The starting design was a 116-residue nanobody set against a dTTP/UTP pyrophosphatase from Gammaproteobacteria, lying across a patch of strand, helix and loop. All structures and binding effects here were computed, and none was measured.

Target: MELVLASGSPRRQELLTQLGYSFDILVPDIEEQQQPNESPESYVRRLAYQKARAAADISIQRHAEKSLACEHQVFLGSDTVVVLDGVVFEKPQDLAHSRTMLTRLSNQKHQVMTAISAVAVKQGVIATSHTELVVTSVWFTELTDQDIEHYWQTGEPRDKAGSYAIQGIGGKFVKKIEGSYHAVVGLPLFETEQLLQNFKDI

Starting nanobody: QLQLVESGGGLVQAGGSMRLSCAASGTISNYYMGWHRQAPGKQRELVAKIMRGSTYYDDSVKGRFTISRDNTKNTVYLQMNSLKVEDTAVYYCAALENVFSTEEYWGQGTQVTVSS

Modelled complex:
């Protein structure tokens, strides 16, 4: 089994390496937009699958009829969203947007949803796929306007859904979680290991 | 452009052993590497390949041949044991860049002759 990570996220690369995998990276260019009436759960599952599938399709096309092409590849895709009251929180555009999101997250529970998806390619064709969803509840402390401004000045929230990172400075806002810490970071280690073990024998 | 040079071929008696080497002009860690052979009057066929975490062998050589790589020397090996007259062929080293390219690279070949 040859493993390919369909993500450019440094966090996902580090976490997959921590599981002891060697892998190639192939980042597909897919459109990441929520569809009308699509639930956050369906959205994140769809994106995780589309990333894995798009990478698989690229590899199939590039290696068509090559004798050295790998006979068994597994493509791993993932996506992570921050959800409050059924609404997906995006990356902040600026300080004003970050303040709006963090003010809403302040002093209450929200969810972080991470989907992982594996697509197996055998003999140049898609053989099977499977997608798992991991939902983690996260409780924030109360955030002041000064907390939000100081955090924005660090630069950390700029490229993070929901305008925070639990693994960094933003971890000081988190009172507790119920679920997977590593899923909140970007890749659930237990569920990823289970998924990949099931794909080794296909 | 990656250049591949095979060595180690020659004459060997049936039942004997031989080790082929393929020296690459550059880093091979991101390549699928393999050995093909072409017997007189036959089509070139895949013998063995080595990928990042797996190997493949043609059924005719499984259990007798072993492919390996040394990334520090940019070299791929084919250990051939229990050689048969049917293994007589020109052996070619080949490389395919994993996921990023459609480019294949081929060596010039080395002759292996197995006598009875």
């Amino acid at each position: 089994m040859e493993l390919v990570l369909a993500s450019g996220s440094p966090r996902r690369q580090e976490l997959l390496t921590q599981l002891g995998y060697s892998f190639d990276i192939l980042v597909p260019d897919i459109e990441e937009q929520q569809q009308p009436n699509e639930s956050p759960e369906s959205y994140v599952r769809r994106l995780a699958y589309q990333k894995a599938r798009a990478a698989a399709d690229i590899s199939i096309q590039r290696h068509a009829e090559k004798s050295l092409a790998c006979e068994h590849q597994v493509f791993l895709g993932s996506d992570t969203v921050v959800v409050l009251d059924g609404v997906v929180f995006e990356k902040p555009q600026d300080l004003a947007h970050s303040r709006t999101m963090l003010t809403r997250l302040s002093n209450q529970k929200h969810q972080v949803m991470t989907a992982i998806s594996a697509v197996a390619v055998k003999q140049g064709v898609i053989a099977t796929s499977h997608t798992e969803l991991v939902v983690t509840s996260v409780w924030f402390t109360e955030l002041t306007d000064q907390d939000i401004e100081h955090y924005w000045q660090t630069g950390e929230p700029r490229d993070k859904a929901g305008s925070y990172a639990i693994q960094g400075i933003g971890g000081k806002f988190v009172k507790k979680i119920e679920g997977s810490y590593h899923a909140v970071v970007g890749l659930p280690l237990f569920e990823t290991e289970q998924l990949l073990q099931n794909f080794k024998d296909i | 452009q990656l250049q591949l040079v095979e060595s180690g071929g020659g004459l060997v008696q049936a039942g004997g052993s031989m080790r082929l080497s393929c020296a690459a002009s550059g880093t091979i860690s991101n390549y699928y590497m393999g050995w093909h052979r072409q017997a007189p009057g036959k089509q070139r066929e895949l013998v063995a390949k080595i990928m990042r975490g797996s190997t493949y062998y043609d059924d005719s050589v499984k259990g007798r041949f072993t492919i390996s790589r040394d990334n520090t020397k940019n070299t791929v090996y084919l250990q051939m044991n229990s050689l048969k007259v049917e293994d007589t062929a020109v052996y070619y080293c080949a490389a395919l860049e994993n996921v990023f390219s459609t480019e294949e690279y081929w060596g010039q070949g080395t002759q292996v002759t197995v006598s009875s």

Numbering runs sequentially along each chain, without an antibody scheme. The binder's CDR2 hydrogen-bonded to target Glu2 and made salt bridges from Arg52 to target Asp24 and from Lys49 to target Glu71. CDR3 reached from target Asp24 to the helical residues Arg62 and His63. The binder's Tyr32, His36 and Leu96 gathered around Leu68 in the target loop beyond that helix.

## Candidate 1: Y32V + G34Y

Given Y32V + G34Y, the model expected greatly diminished binding. In CDR1, Tyr32 had rested against target Leu68 and Cys70, while Gly34 only grazed Leu68. The variant could not be placed reliably. Losing one ring may have left a gap, or adding the other may have crowded the loop. The starting design stayed.

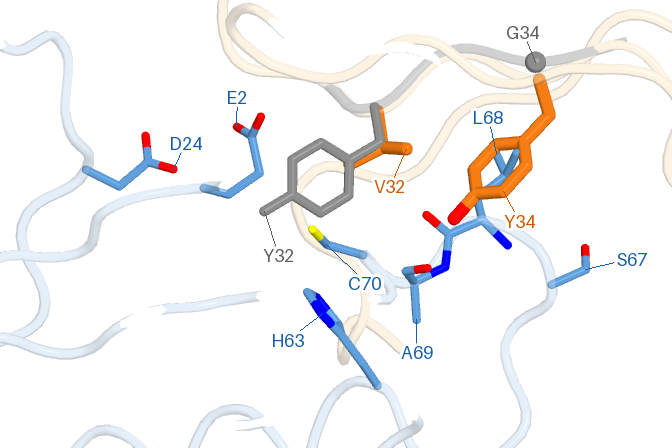
Y32V + G34Y on the earlier pose near target Leu68 and Cys70, with old side chains gray, new ones orange and target residues blue. Here and below, any dashes link polar atoms that lie close in one sampled model; only those that persist from model to model count as bonds in the text.

## Candidate 2: F100Y + T102S

My reading of the prediction is that F100Y + T102S strengthened binding. In CDR3, Phe100 had only brushed target Ile25 and Arg62, whereas Tyr100 hydrogen-bonded to the Ile25 backbone. Ser102 kept threonine's packing against target Arg62 and its backbone bond to target Lys66. The tyrosine hydroxyl is a plausible explanation, though neither edit was tried alone. Both were carried forward.

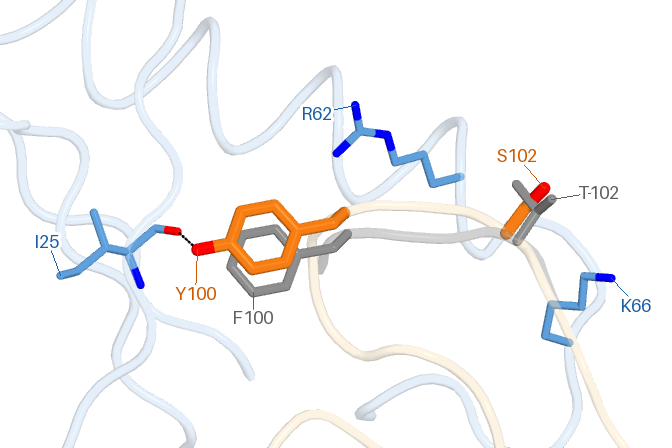
F100Y + T102S beside target Ile25, Arg62 and Lys66.

## Candidate 3: Y32R + Y100D

Y32R + Y100D appeared highly detrimental to predicted binding. In the best design so far, Tyr32 lay against target His63, Leu68 and Cys70 and hydrogen-bonded to Gln73, while binder Tyr100 reached target Ile25. With both rings exchanged for charges, no convincing pose emerged, and the pair was dropped. Arginine may have suited that partly nonpolar patch poorly, and aspartate could not donate tyrosine's hydrogen bond.

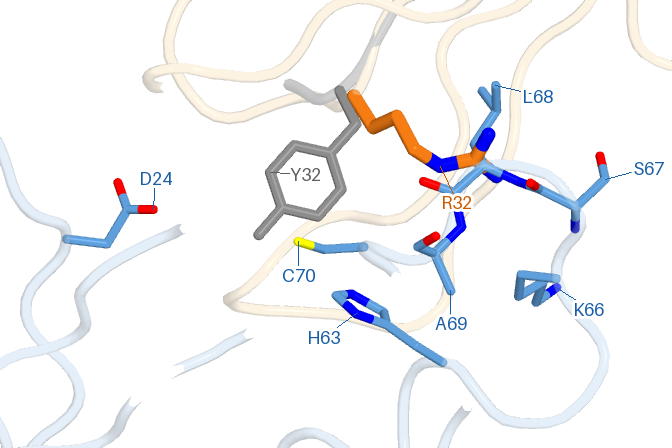
Y32R on the earlier pose, near target His63, Leu68 and Cys70.

## Candidate 4: R52G + Y100Q

With R52G + Y100Q, the model expected far weaker binding than for the best design so far. Besides pairing with target Asp24, the binder's Arg52 had leaned on target Ser22 and Phe23, and glycine has no side chain for either job. Gln100 may also have fallen short of target Ile25. The placement was too uncertain to tell.

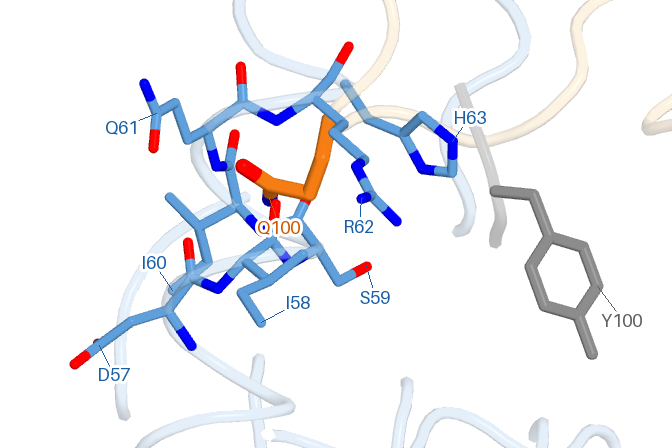
Y100Q on the earlier pose, with target residues Asp57 through His63.

## Candidate 5: R52N + N98R

My guess from the modelling is that R52N + N98R weakened binding severely. The binder's Arg52 and Asn98 had both engaged target Asp24, by a salt bridge and a hydrogen bond respectively. Exchanging them preserved the net charge but gave no dependable pose, suggesting that the position of each group mattered. Neither edit was kept.

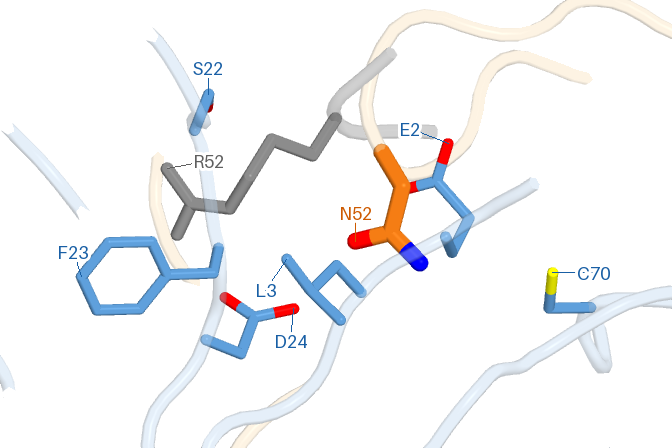
R52N on the earlier pose, near target Glu2, Ser22, Phe23 and Asp24.

## Candidate 6: E97D + N98Y

E97D + N98Y looked very damaging to computed binding and was set aside. Both CDR3 residues had bonded through their backbones to target His63, and the variant had no clear placement. A bulky tyrosine may have spoiled the fit between the target's Asp24 and His63, although aspartate could also have altered the loop's shape.

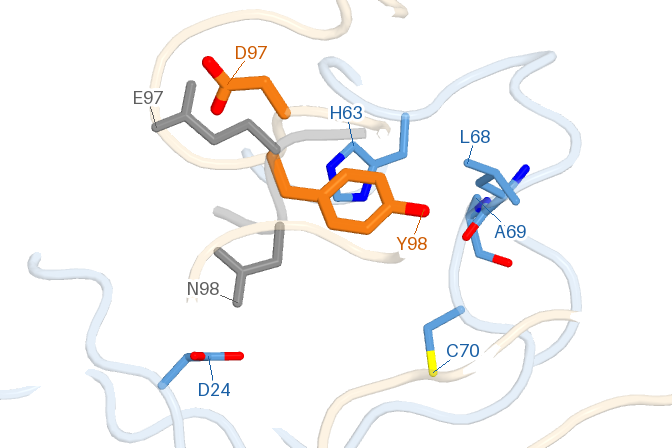
E97D + N98Y on the earlier pose, near target Asp24, His63 and Leu68.

## Candidate 7: E97T + N98Y

Given E97T + N98Y, expected binding fell far below that of the best design so far. Again there was no trustworthy pose in which to follow the bonds to target Asp24 and His63. Binder Tyr98 was the shared suspect, but it never appeared without an edit next door.

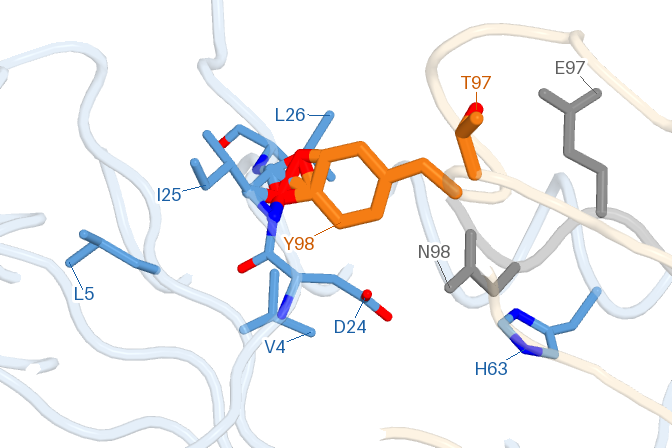
E97T + N98Y with target Asp24, Ile25, Leu26 and His63.

## Candidate 8: V99Y

I take the prediction to mean that V99Y greatly weakened binding. In CDR3, Val99 had sat against target Asp24, its backbone bonded to target Arg62. Tyr99 lay instead against target Lys66, Ala69 and Cys70 in a rearranged interface.

The binder's Asn30 and Tyr32 gained bonds to target Ser22 and Asp24, respectively, and its Tyr100 met target Val4. However, Tyr32 lost its bond to target Gln73, and framework His36 let go of target Ser67 and Leu68. The ring was probably too large for valine's place, and valine stayed.

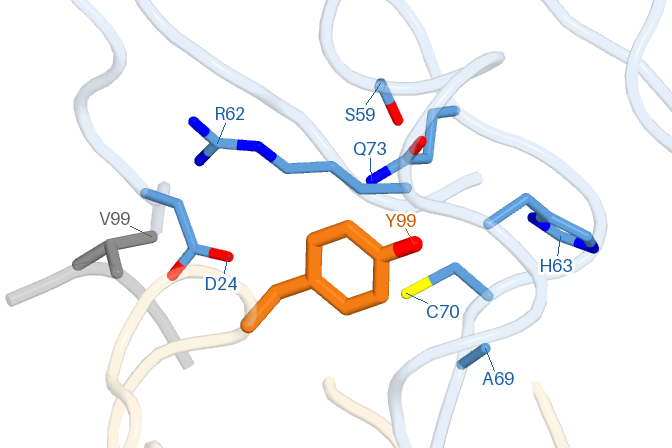
V99Y with the old binder laid onto the new pose, near target Asp24, Arg62, Ala69 and Cys70.

## Candidate 9: Y56L + N98D

Y56L + N98D appeared strongly unfavorable for modelled binding and was discarded. Tyr56 in CDR2 had rested on target Glu71, and binder Asn98 had bonded to target Asp24. Aspartate would put like charges together there, but without a credible pose I could not separate that repulsion from the loss of the ring.

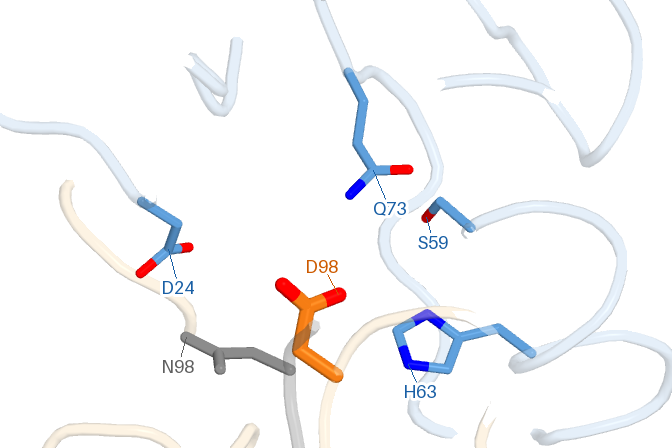
N98D on the earlier pose, near target Asp24, His63 and Gln73.

## Candidate 10: Y32H

For Y32H, the model expected sharply diminished binding and settled on no firm pose. Histidine is smaller and more polar than tyrosine, so it probably could not both cover target Leu68 and Cys70 and reach Gln73. This single edit showed that the CDR1 position was sensitive in its own right, and Tyr32 remained.

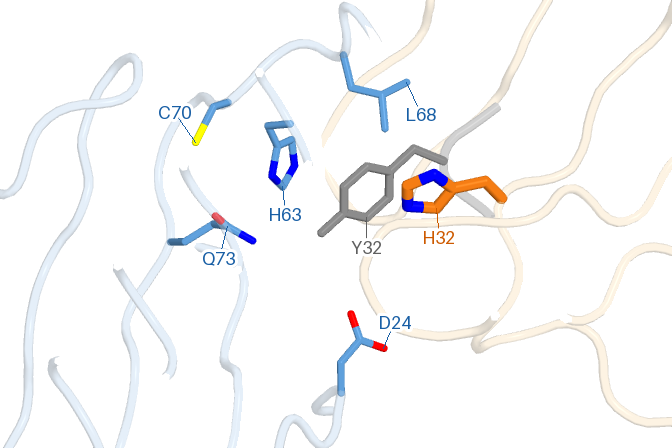
Y32H with target His63, Leu68, Cys70 and Gln73.

## Candidate 11: R52N + S102T

My guess from the calculation is that R52N + S102T left binding much weaker, with the pose unresolved. Binder Thr102 had already made the same contacts as serine with target Arg62 and Lys66 in the starting design. I therefore suspect the loss of the binder's Arg52 salt bridge to target Asp24. The pair was dropped.

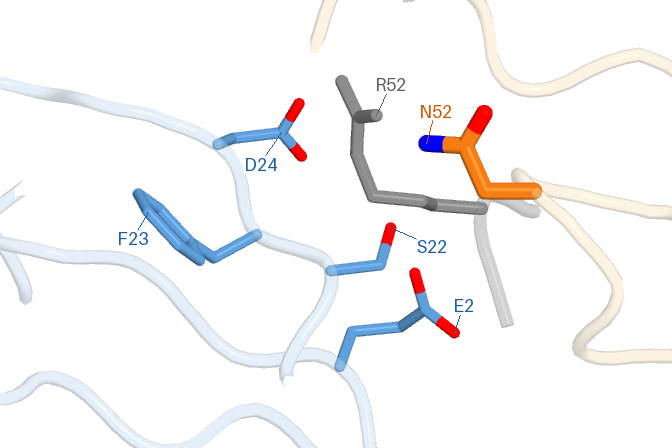
R52N on the earlier pose, beside target Glu2, Ser22, Phe23 and Asp24.

## Candidate 12: N98Q

N98Q appeared very harmful to predicted binding. Glutamine kept the amide that had bonded to target Asp24 and added only a methylene, yet the binder could no longer be positioned with confidence. Side-chain length seemed to matter as well as chemistry, and Asn98 stayed in CDR3.

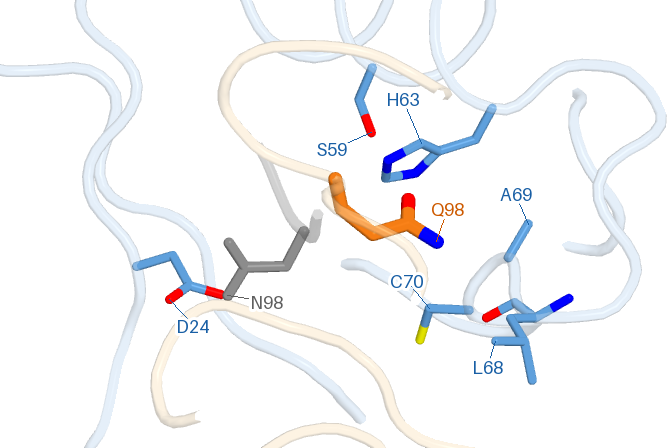
N98Q on the earlier pose, near target Asp24, Ser59 and His63.

## Candidate 13: Y32W + R52N

Given Y32W + R52N, the model expected much poorer binding and offered no reliable arrangement. Tryptophan brought extra bulk without the hydroxyl suited to target Gln73, while asparagine lacked the charge to pair with target Asp24. Either could have been responsible, and neither was kept.

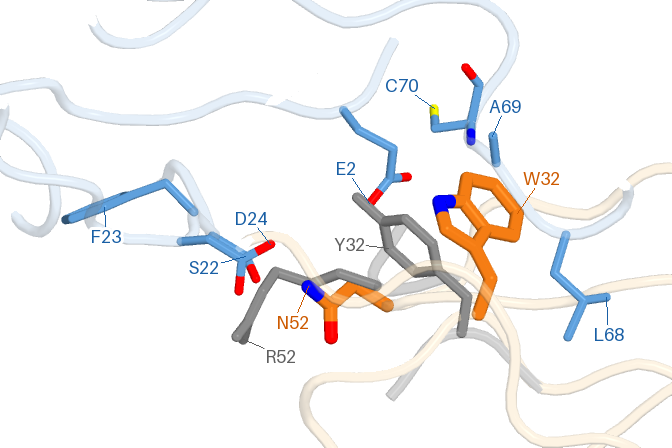
Y32W + R52N on the earlier pose, near target Glu2, Asp24, Leu68 and Cys70.

## Candidate 14: R52K + G53R

My reading is that R52K + G53R weakened predicted binding drastically. Both CDR2 positions had made backbone bonds to target Glu2, and the variant's placement was uncertain. Lysine kept the charge but lacked arginine's flat, branched head, and Arg53 may have crowded the turn. The best design so far was unchanged.

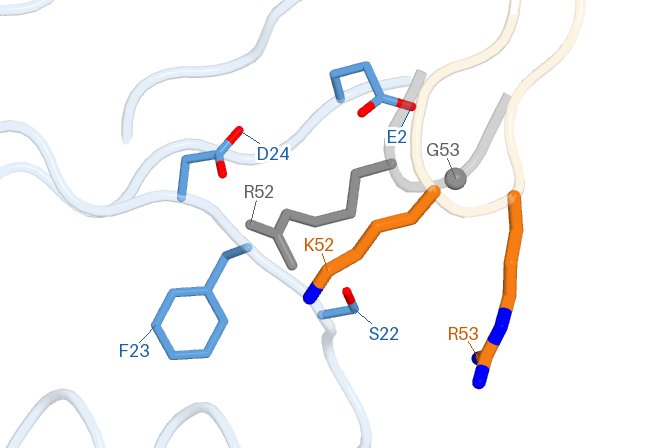
R52K + G53R on the earlier pose, near target Glu2, Ser22, Phe23 and Asp24.

## Candidate 15: G53N

G53N appeared beneficial to predicted binding. The binder's Gly53 had offered only a backbone bond to target Glu2. Asn53 kept it and added hydrogen bonds to the backbones of target Met1 and Ser22. A short, neutral amide seemed well suited to these exposed peptide groups, and the edit was carried forward.

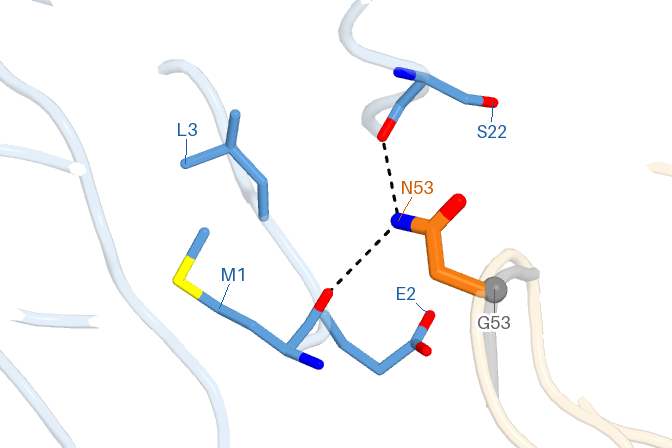
G53N beside target Met1, Glu2, Leu3 and Ser22.

## Candidate 16: R52G + S102D

With R52G + S102D, the model expected a large loss of binding and found no persuasive pose. In the best design so far, Arg52 also hydrogen-bonded to target Ser22, giving glycine still more to remove. Binder Ser102 had touched target Arg62 and Lys66, but any attraction between those and aspartate was evidently insufficient. Both edits were set aside.

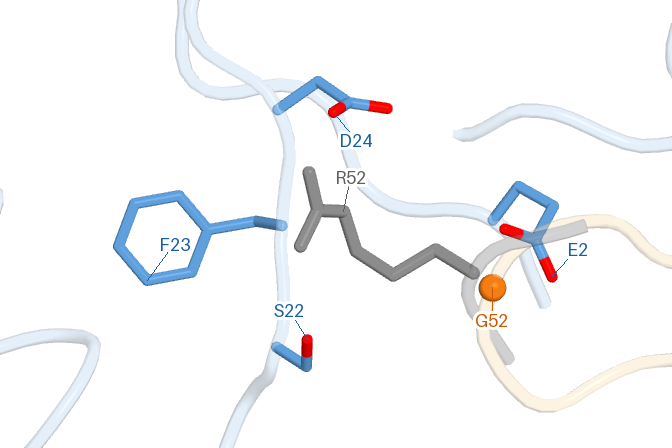
R52G on the earlier pose, near target Glu2, Ser22, Phe23 and Asp24.

## Candidate 17: S101K

My guess from the model is that S101K greatly weakened binding. Ser101 in CDR3 had only skimmed target Arg62 and His63, so lost contacts did not explain the result or the uncertain pose. Repulsion between lysine and target Arg62 is one possibility. Serine was retained.

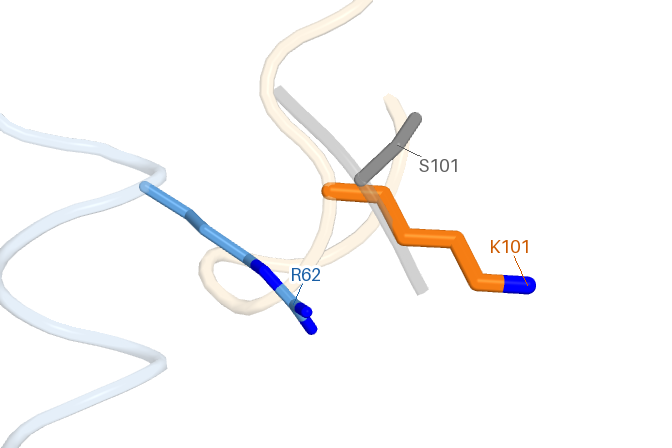
S101K on the earlier pose, beside target Arg62.

## Candidate 18: R52F

R52F appeared highly detrimental to computed binding and was not kept. Binder Phe52 held the backbone bond to target Glu2 and lay against Asp24, but lost the salt bridge and the contacts with target Ser22 and Phe23. The bonds from binder Asn53 to target Met1 and from binder Glu97 to target His63 also disappeared. Bulk alone apparently could not replace arginine's charge and hydrogen bonding.

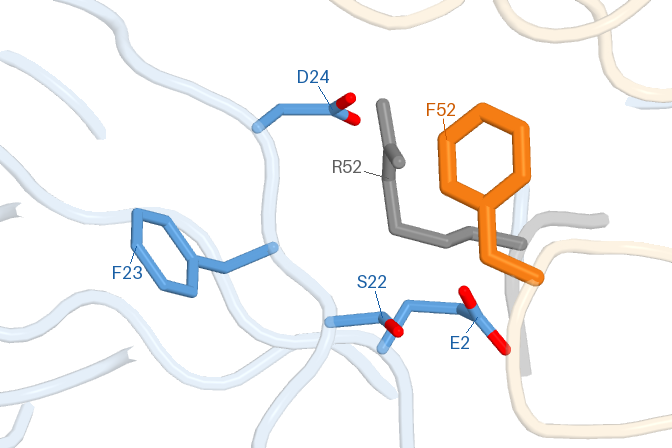
R52F beside target Glu2, Ser22, Phe23 and Asp24.

## The best design and what the target favors

Candidate 15, carrying G53N + F100Y + T102S, was the best overall. Its predicted binding was far better than the starting design's, with moderate confidence in the interface.

Final nanobody: QLQLVESGGGLVQAGGSMRLSCAASGTISNYYMGWHRQAPGKQRELVAKIMRNSTYYDDSVKGRFTISRDNTKNTVYLQMNSLKVEDTAVYYCAALENVYSSEEYWGQGTQVTVSS

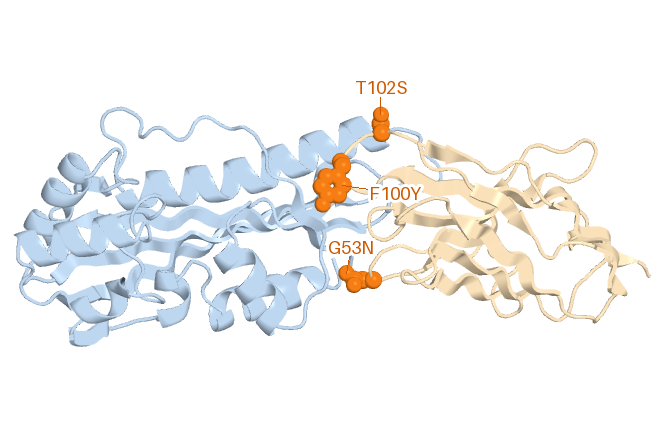
The final complex, with the target pale blue, the binder pale orange and the side chains from G53N + F100Y + T102S as orange spheres.

The predictions favored a binder that met target Asp24 with both a positive arginine at 52 and a short, neutral asparagine at 98. They also favored binder Tyr32 against target Cys70 and Gln73, and a compact Val99 against target Val4, Asp24 and Leu26. The binder's His36, Lys49, Met51, Ser54 and Leu96 supported the interface too, but were never varied.

Both gains came with new hydrogen bonds to the target backbone, from binder Asn53 and from Tyr100, the latter introduced together with Ser102. The predictions thus favored adding well-placed polar groups around the existing contacts. They argued against replacing the binder's Tyr32 or Arg52, lengthening Asn98, putting a large ring at 99, or placing lysine at 101 beside target Arg62.